The starting design is an 85-residue minibinder that lays a strand and two helices against type II secretion system protein N from Yersinia bercovieri.

Target sequence: IKKMMLFSQKRFDDNSKDIVNVIDNNANYPIYTSEVRLVGILEHTDETKSIAILQSNGRQKSYFIHDEISDGTTIVKILTDKIILNKKGSYFLLRIL

Starting design: QKRIEDFEVPGGLHLRFRFDELSDDRSTATITISANGKSSTLPLRASSAEEAVKLMRLIVDGFENGDPDGARILTALLSDEEEEQ

Predicted structure:
């Protein structure tokens, strides 16, 4: 067990998980522009069980956190009315609209 | 005035959707899945009341017809029973 995960931050530089959590909550990321729309969210207290429902080409699909919605684009946060995507190393925001 | 929609779906499951009447541009609702005396309740958010009704139909259809999206939703909802009230 890595008891001192704060100390193992020497490899992550103390920012790998805390910064990810903070940035995801206070995101100023650019808006994800594509033909995909976020149409709904089932929010769970355990984020790994939350579901984002996206519409593309007239079809709706459900996704969990870390699922890939397209080549190189994954969901990294599912929040109350938005999701955060990682597209090839860059973070983007997609709101329910 | 409140909107509650109840569905009996295969597997002895009961789905209850409760839609909030005080939502502005964005609709909020809750879904409660009940089986064998256990239940789980999750918030459902959508861009409008119309979208919330569409999501309700997607969820219900998935349970009734074995749609993969319904199965994913069922798995997520039933697996969070440790936080029930």
């Amino acid at each position: 067990i890595k008891k001192m995960m704060l100390f193992s931050q020497k490899r992550f530089d103390d920012n790998s998980k805390d910064i990810v959590n903070v940035i995801d909550n206070n995101a100023n990321y650019p808006i994800y522009t594509s033909e995909v729309r976020l149409v709904g969210i089932l929010e769970h207290t355990d984020e790994t069980k939350s579901i984002a429902i996206l519409q593309s080409n007239g079809r709706q699909k459900s996704y969990f956190i870390h699922d890939e919605i397209s080549d190189g684009t994954t969901i990294v946060k599912i929040l109350t009315d938005k999701i955060i995507l990682n597209k090839k190393g860059s973070y983007f925001l997609l709101r329910i609209l | 005035q409140k909107r509650i929609e109840d569905f009996e779906v295969p597997g002895g499951l009961h789905l209850r959707f409760r839609f909030d009447e005080l939502s502005d541009d964005r609709s909020t609702a809750t879904i409660t899945i009940s089986a064998n005396g256990k239940s789980s309740t999750l918030p459902l958010r959508a861009s409008s009341a119309e979208e919330a009704v569409k999501l309700m139909r997607l969820i219900v259809d998935g349970f009734e017809n074995g749609d993969p999206d319904g199965a994913r939703i069922l798995t997520a909802l039933l697996s969070d029973e440790e936080e029930e009230q």

Binder strand 4 pairs with the target's sheet, P43 and R45 making backbone hydrogen bonds to target E43 and I41. Helix 1 covers hydrophobic target residues V39, L42 and I53. On helix 2, D69 and R72 hydrogen-bond to target S62, and R72 forms a salt bridge with target D67.

All structures and changes in binding here come from computation, not experiment. Each round edits the working design, the best so far. Residues belong to the binder unless marked as the target's.

## Round 1

What does I31->V + D80->S do?

Prediction: The pair is tolerated, without gain, and is not kept. On strand 3, V31 sits more closely against target L42. Loop residue S80 still touches target H44 but gives up the hydrogen bond to it and the contact with target K49.

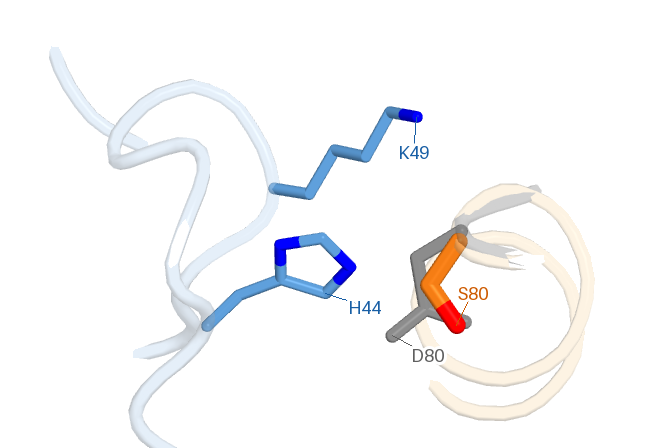
D80->S beside target H44 and K49, with the old side chain gray, the new one orange and target residues blue. Throughout, dashed lines are the polar contacts of just the one model drawn; the text follows the consensus of the predictions, so the two can differ.

## Round 2

How does L42->F + L55->I fare?

Prediction: It binds much more tightly and becomes the working design. On strand 4, F42 meets target H44 as leucine did, and its aromatic ring may suit histidine better. On helix 1, I55 keeps target I53 but leaves target V39, while D69 adds a backbone hydrogen bond to target S62. Neither edit can take sole credit.

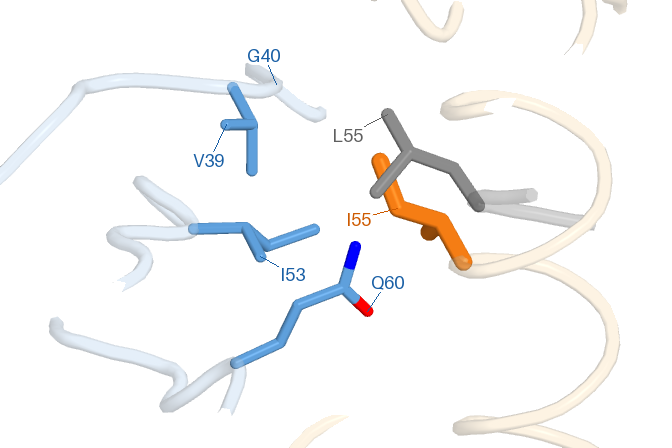
L55->I among target V39, G40, I53 and Q60.

## Round 3

What follows from R45->L + I59->Y?

Prediction: The pair is very damaging. R45 had bonded to the backbone of target I41 and rested on target T80, while I59 on helix 1 grazed target L42. The variant cannot be placed reliably, so contacts offer no explanation.

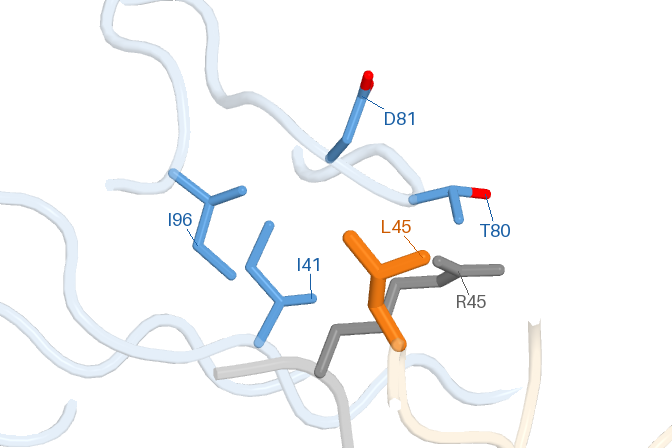
R45->L near target I41, T80, D81 and I96.

## Round 4

What about R26->Q + A76->M?

Prediction: These edits stabilize the complex and are carried forward. Loop residue 26 exchanges a faint contact with target D81 for packing against target I96. On helix 2, methionine keeps alanine's contacts with target I51 and F64 and also reaches target L42 and K49, plausibly filling a largely hydrophobic space.

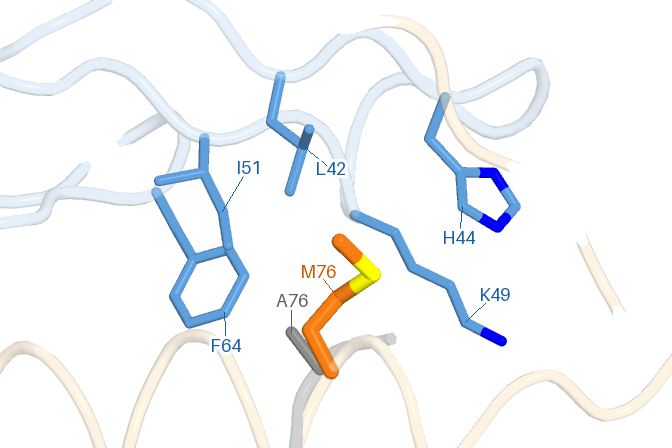
A76->M among target L42, K49, I51 and F64.

## Round 5

How does R45->L + I59->Y do on this new background?

Prediction: It strongly destabilizes the complex. Beforehand, R45 lies against target T80, D81 and I96, and I59 has no lasting contact. No dependable pose emerges to show what replaces this arrangement.

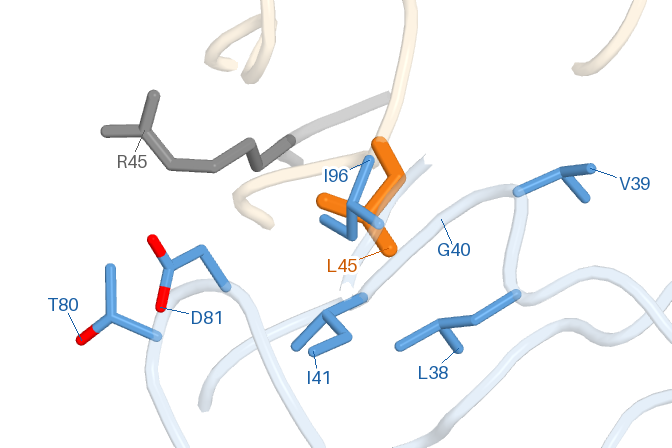
R45->L, with the variant laid onto the earlier pose, near target I41, T80, D81 and I96.

## Round 6

What happens with S40->E + I59->Y?

Prediction: Binding is much weaker. E40 on strand 4 only brushes target H44, while Y59 reaches target L42 and hydrogen-bonds to target S62. However, D69 loses a bond to that serine, and E51 loses its salt bridge to target R37. The new contacts may come at the expense of better ones.

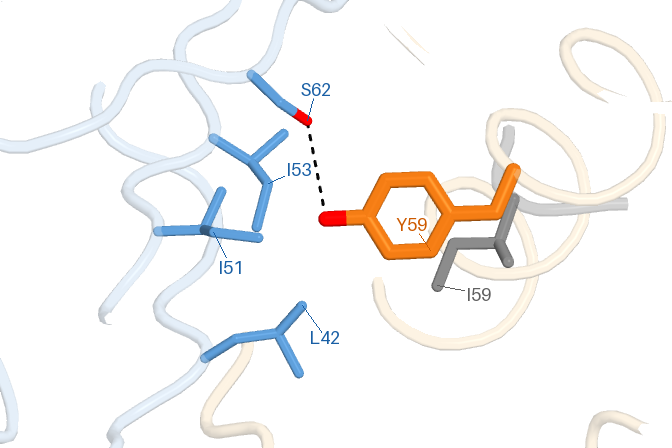
I59->Y among target L42, I51, I53 and S62.

## Round 7

What is the effect of P43->Q + R45->E + E51->G + D80->A?

Prediction: The set is highly damaging. The strand's backbone bonds at 43 and 45 survive, but the binder shifts. Glycine removes E51's contacts with target R37, V39 and Q60, and E45 leaves target T80 and D81, perhaps repelled by the aspartate. Position 80 remains marginal.

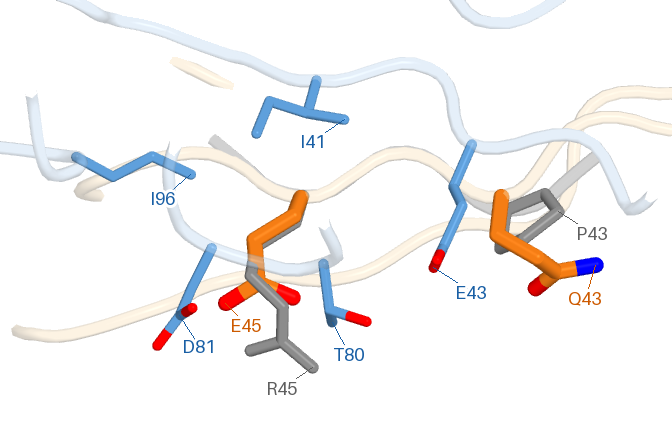
R45->E + P43->Q near target I41, E43, D81 and I96.

## Round 8

Does S47->A + I59->Y change binding?

Prediction: Binding is about the same, so the working design stands. Loop residue A47 preserves serine's backbone bond to target V39, suggesting the hydroxyl is dispensable. Y59 gains a hydrogen bond to target S62 as D69 loses one, possibly an even trade.

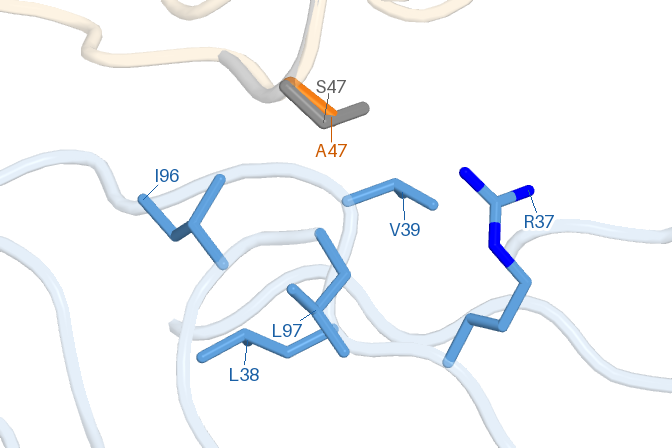
S47->A beside target V39 and L97.

## Round 9

What comes of I73->Y + M76->Y?

Prediction: The complex is greatly destabilized. Y73 leaves target S62 and hydrogen-bonds to the backbone of target K49 and S50, while Y76 loses all of methionine's packing. Two large rings may be too much for this face of helix 2.

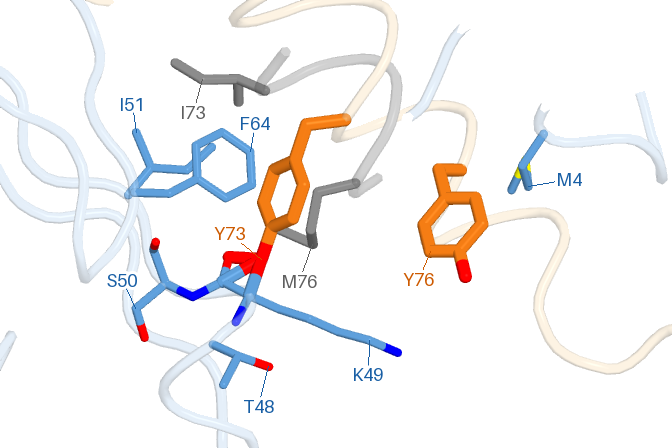
I73->Y + M76->Y, with the old binder laid onto the new pose, near target K49, S50, I51 and F64.

## Round 10

How does L44->I + I55->Y turn out?

Prediction: It binds far more weakly. I44 still meets target L42, but Y55 lies on target G40 instead of target I53. The binder shifts, taking I31 and F42 off target L42, which suggests tyrosine is too bulky here.

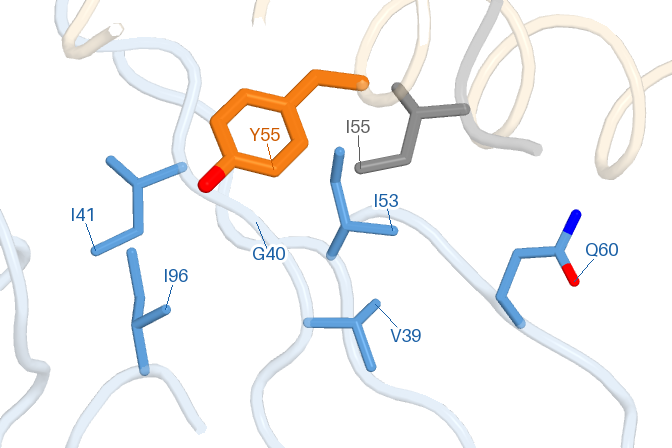
I55->Y near target V39, G40 and I53.

## Round 11

What does F42->W + R45->N + A46->P + S47->I do?

Prediction: It is severely damaging. W42 adds target I51 to its contacts, but the binder moves and the backbone bonds to target V39, I41 and E43 disappear. Proline, which lacks an amide hydrogen and restricts the backbone, may distort the strand at 46, though its effect is not isolated.

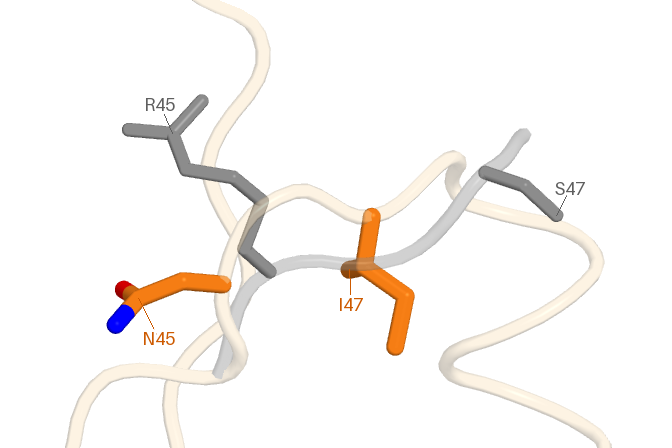
R45->N + S47->I, with the old binder laid onto the new pose and no target residue close enough to draw.

## Round 12

What about R45->L + I55->P?

Prediction: Binding is much weaker. The original residues held target I41 and I53, respectively, and the variant has no trustworthy placement for comparison. Proline may well disrupt helix 1.

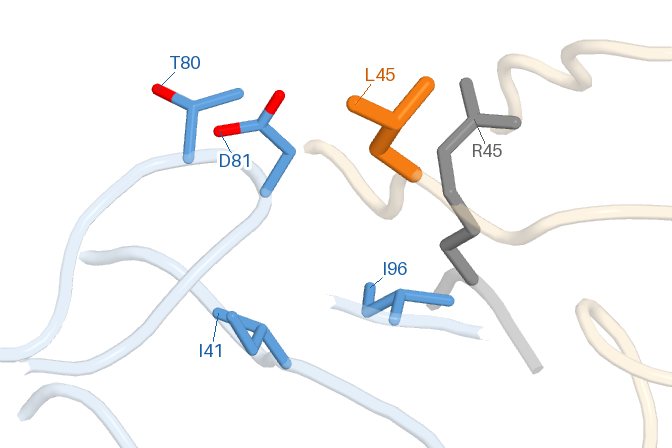
R45->L beside target I41, T80, D81 and I96.

## Round 13

How does P43->K + S47->Q fare?

Prediction: The pair is tolerated but not adopted. Both positions keep their backbone bonds. Q47 hydrogen-bonds to target R37 while E51 loses its salt bridge to it, so gains and losses may cancel.

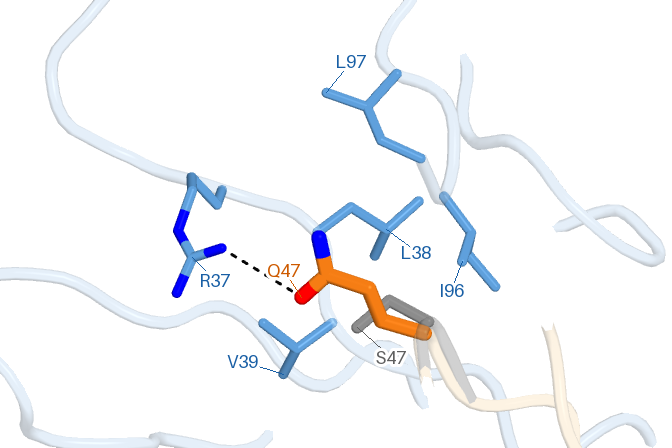
S47->Q near target R37, V39 and L97.

## Round 14

What follows from L58->I + E81->S?

Prediction: The design binds more weakly. On helix 1, I58 settles against target Q60, which leucine only grazed, and loop position 81 stays out of contact. E51's salt bridge to target R37 is lost, a possible indirect cause.

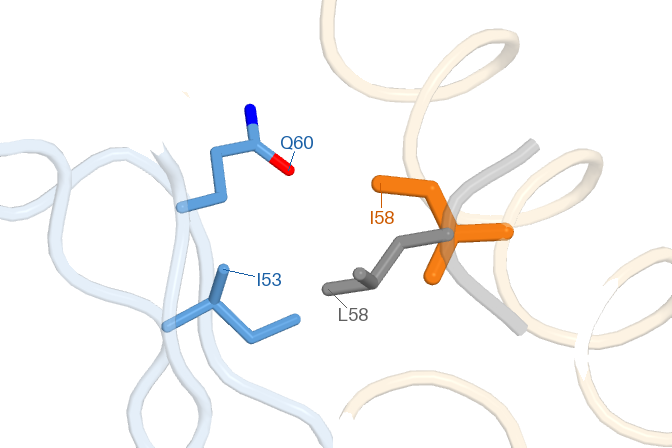
L58->I beside target I53 and Q60.

## Round 15

What happens with D69->E + R72->P + M76->L + E83->S?

Prediction: The set strongly destabilizes the complex. The hydrogen bonds from 69 and 72 to target S62 vanish, as does the salt bridge to target D67. L76 only skims target K49 and F64, and position 83 remains free. The pose shifts, perhaps because helix 2 loses its anchors and gains a proline.

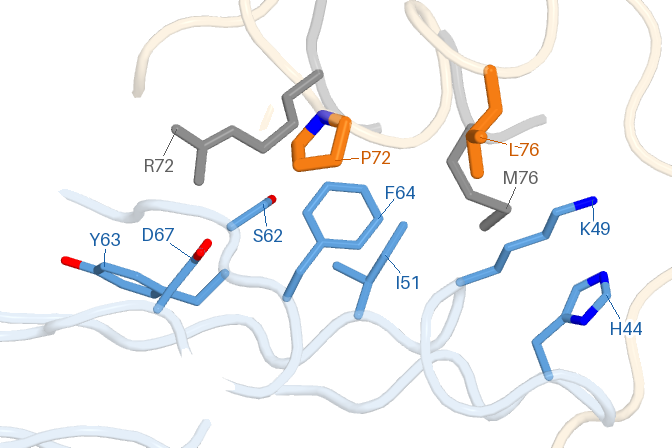
R72->P + M76->L near target K49, S62, F64 and D67.

## Round 16

What is the effect of E8->D + I31->V + R45->L + E83->L?

Prediction: The set is advantageous and becomes the working design. L45 keeps the backbone bond to target I41 and the packing against target D81 and I96, so arginine is not essential there. V31 stays on target L42, E51 gains a hydrogen bond to target Q55, and positions 8 and 83 have no lasting contact. Leucine may suit hydrophobic target I96, but the edits share the credit.

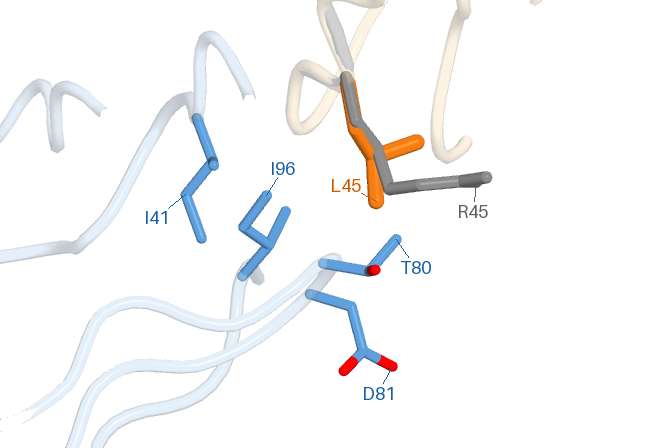
R45->L among target I41, T80, D81 and I96.

## Round 17

What comes of L45->V + S47->N + I55->V + D69->N?

Prediction: It is very damaging. These positions held target I41, V39, I53 and S62, respectively, so much of the interface changes at once. Without a reliable pose, the cause stays unresolved.

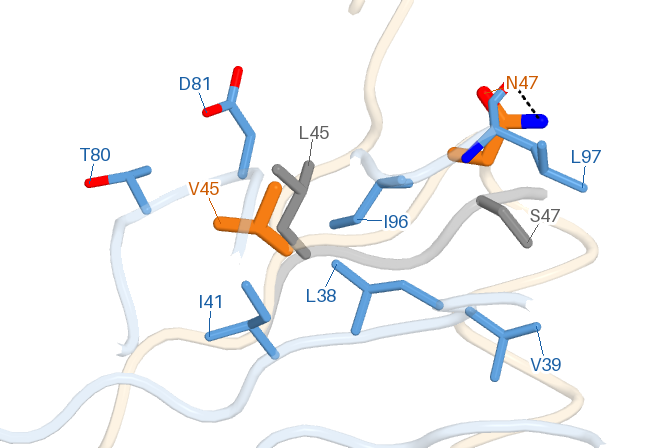
L45->V + S47->N near target V39, I41, I96 and L97.

## Round 18

How does S40->E + D69->E turn out?

Prediction: It binds far more weakly. E40 gains a hydrogen bond to target H44 as D80 loses its own. E69 retains only part of aspartate's bonding to target S62 and leaves target K61. The longer acid may fit poorly, although S40->E could also be responsible.

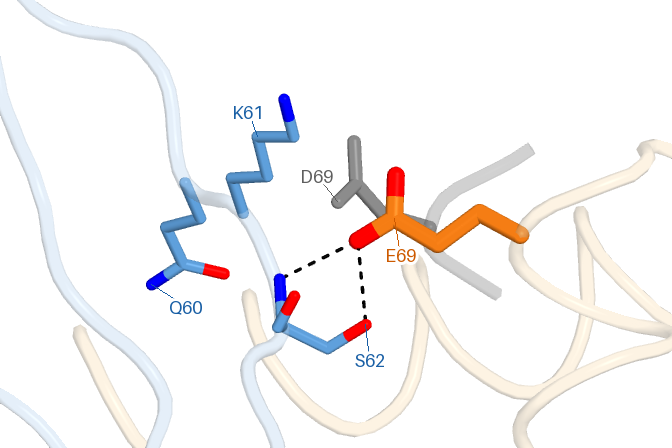
D69->E beside target Q60, K61 and S62.

## Round 19

What does P43->N + I59->Y do?

Prediction: It destabilizes the complex. N43 keeps the backbone bond to target E43 but loses proline's packing. Y59 engages target L42, I51 and S62, yet E51 lets go of target R37 and Q55, which may outweigh those gains.

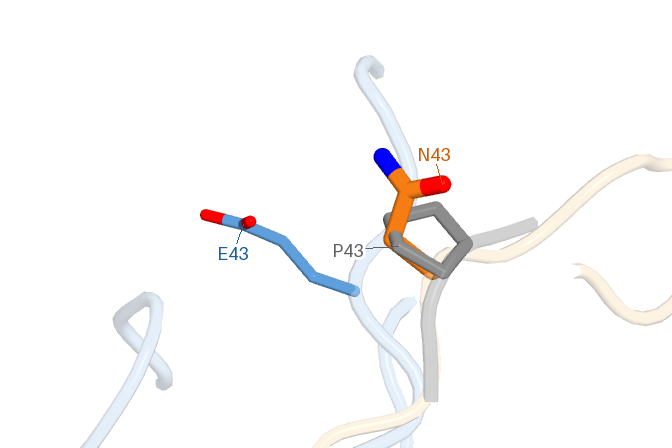
P43->N beside target E43.

## The resulting design

The best design comes from round 16 and is predicted to bind much more tightly than the start. It carries E8->D + R26->Q + I31->V + L42->F + R45->L + L55->I + A76->M + E83->L.

Final design: QKRIEDFDVPGGLHLRFRFDELSDDQSTATVTISANGKSSTFPLLASSAEEAVKIMRLIVDGFENGDPDGARILTMLLSDEELEQ

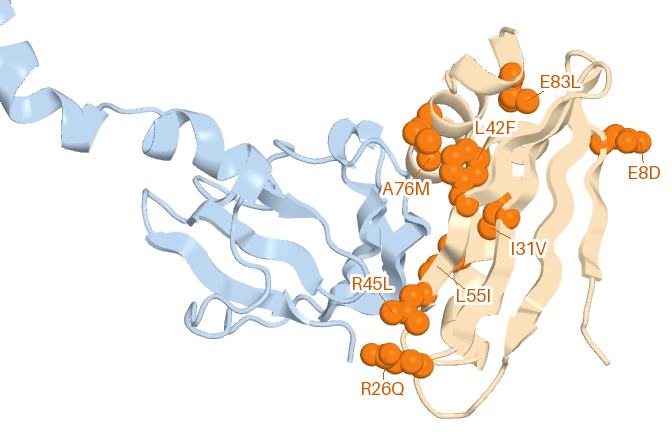
The final complex, with the target pale blue, the binder pale orange and side chains that differ from the start as orange spheres.

The predictions favor backbone pairing from binder positions 43, 45 and 47 to target E43, I41 and V39, with some freedom in those side chains. Beside it they favor hydrophobic packing: V31, F42 and L44 around target L42, isoleucine at 55 against target I53, and I73 with a flexible methionine at 76 over target I51. The preferred polar anchors are E51 at target R37, Q55 and Q60, the short acid D69 at target S62, and R72 at target S62 and D67.

They disfavor proline at 46, 55 or 72, tyrosine at 55 or at both 73 and 76, glycine at 51, and glutamate at 40 or 69. Tyrosine at 59 adds contacts but never yields an improvement. Each of these was tried alongside other edits, so the individual warnings remain inferences.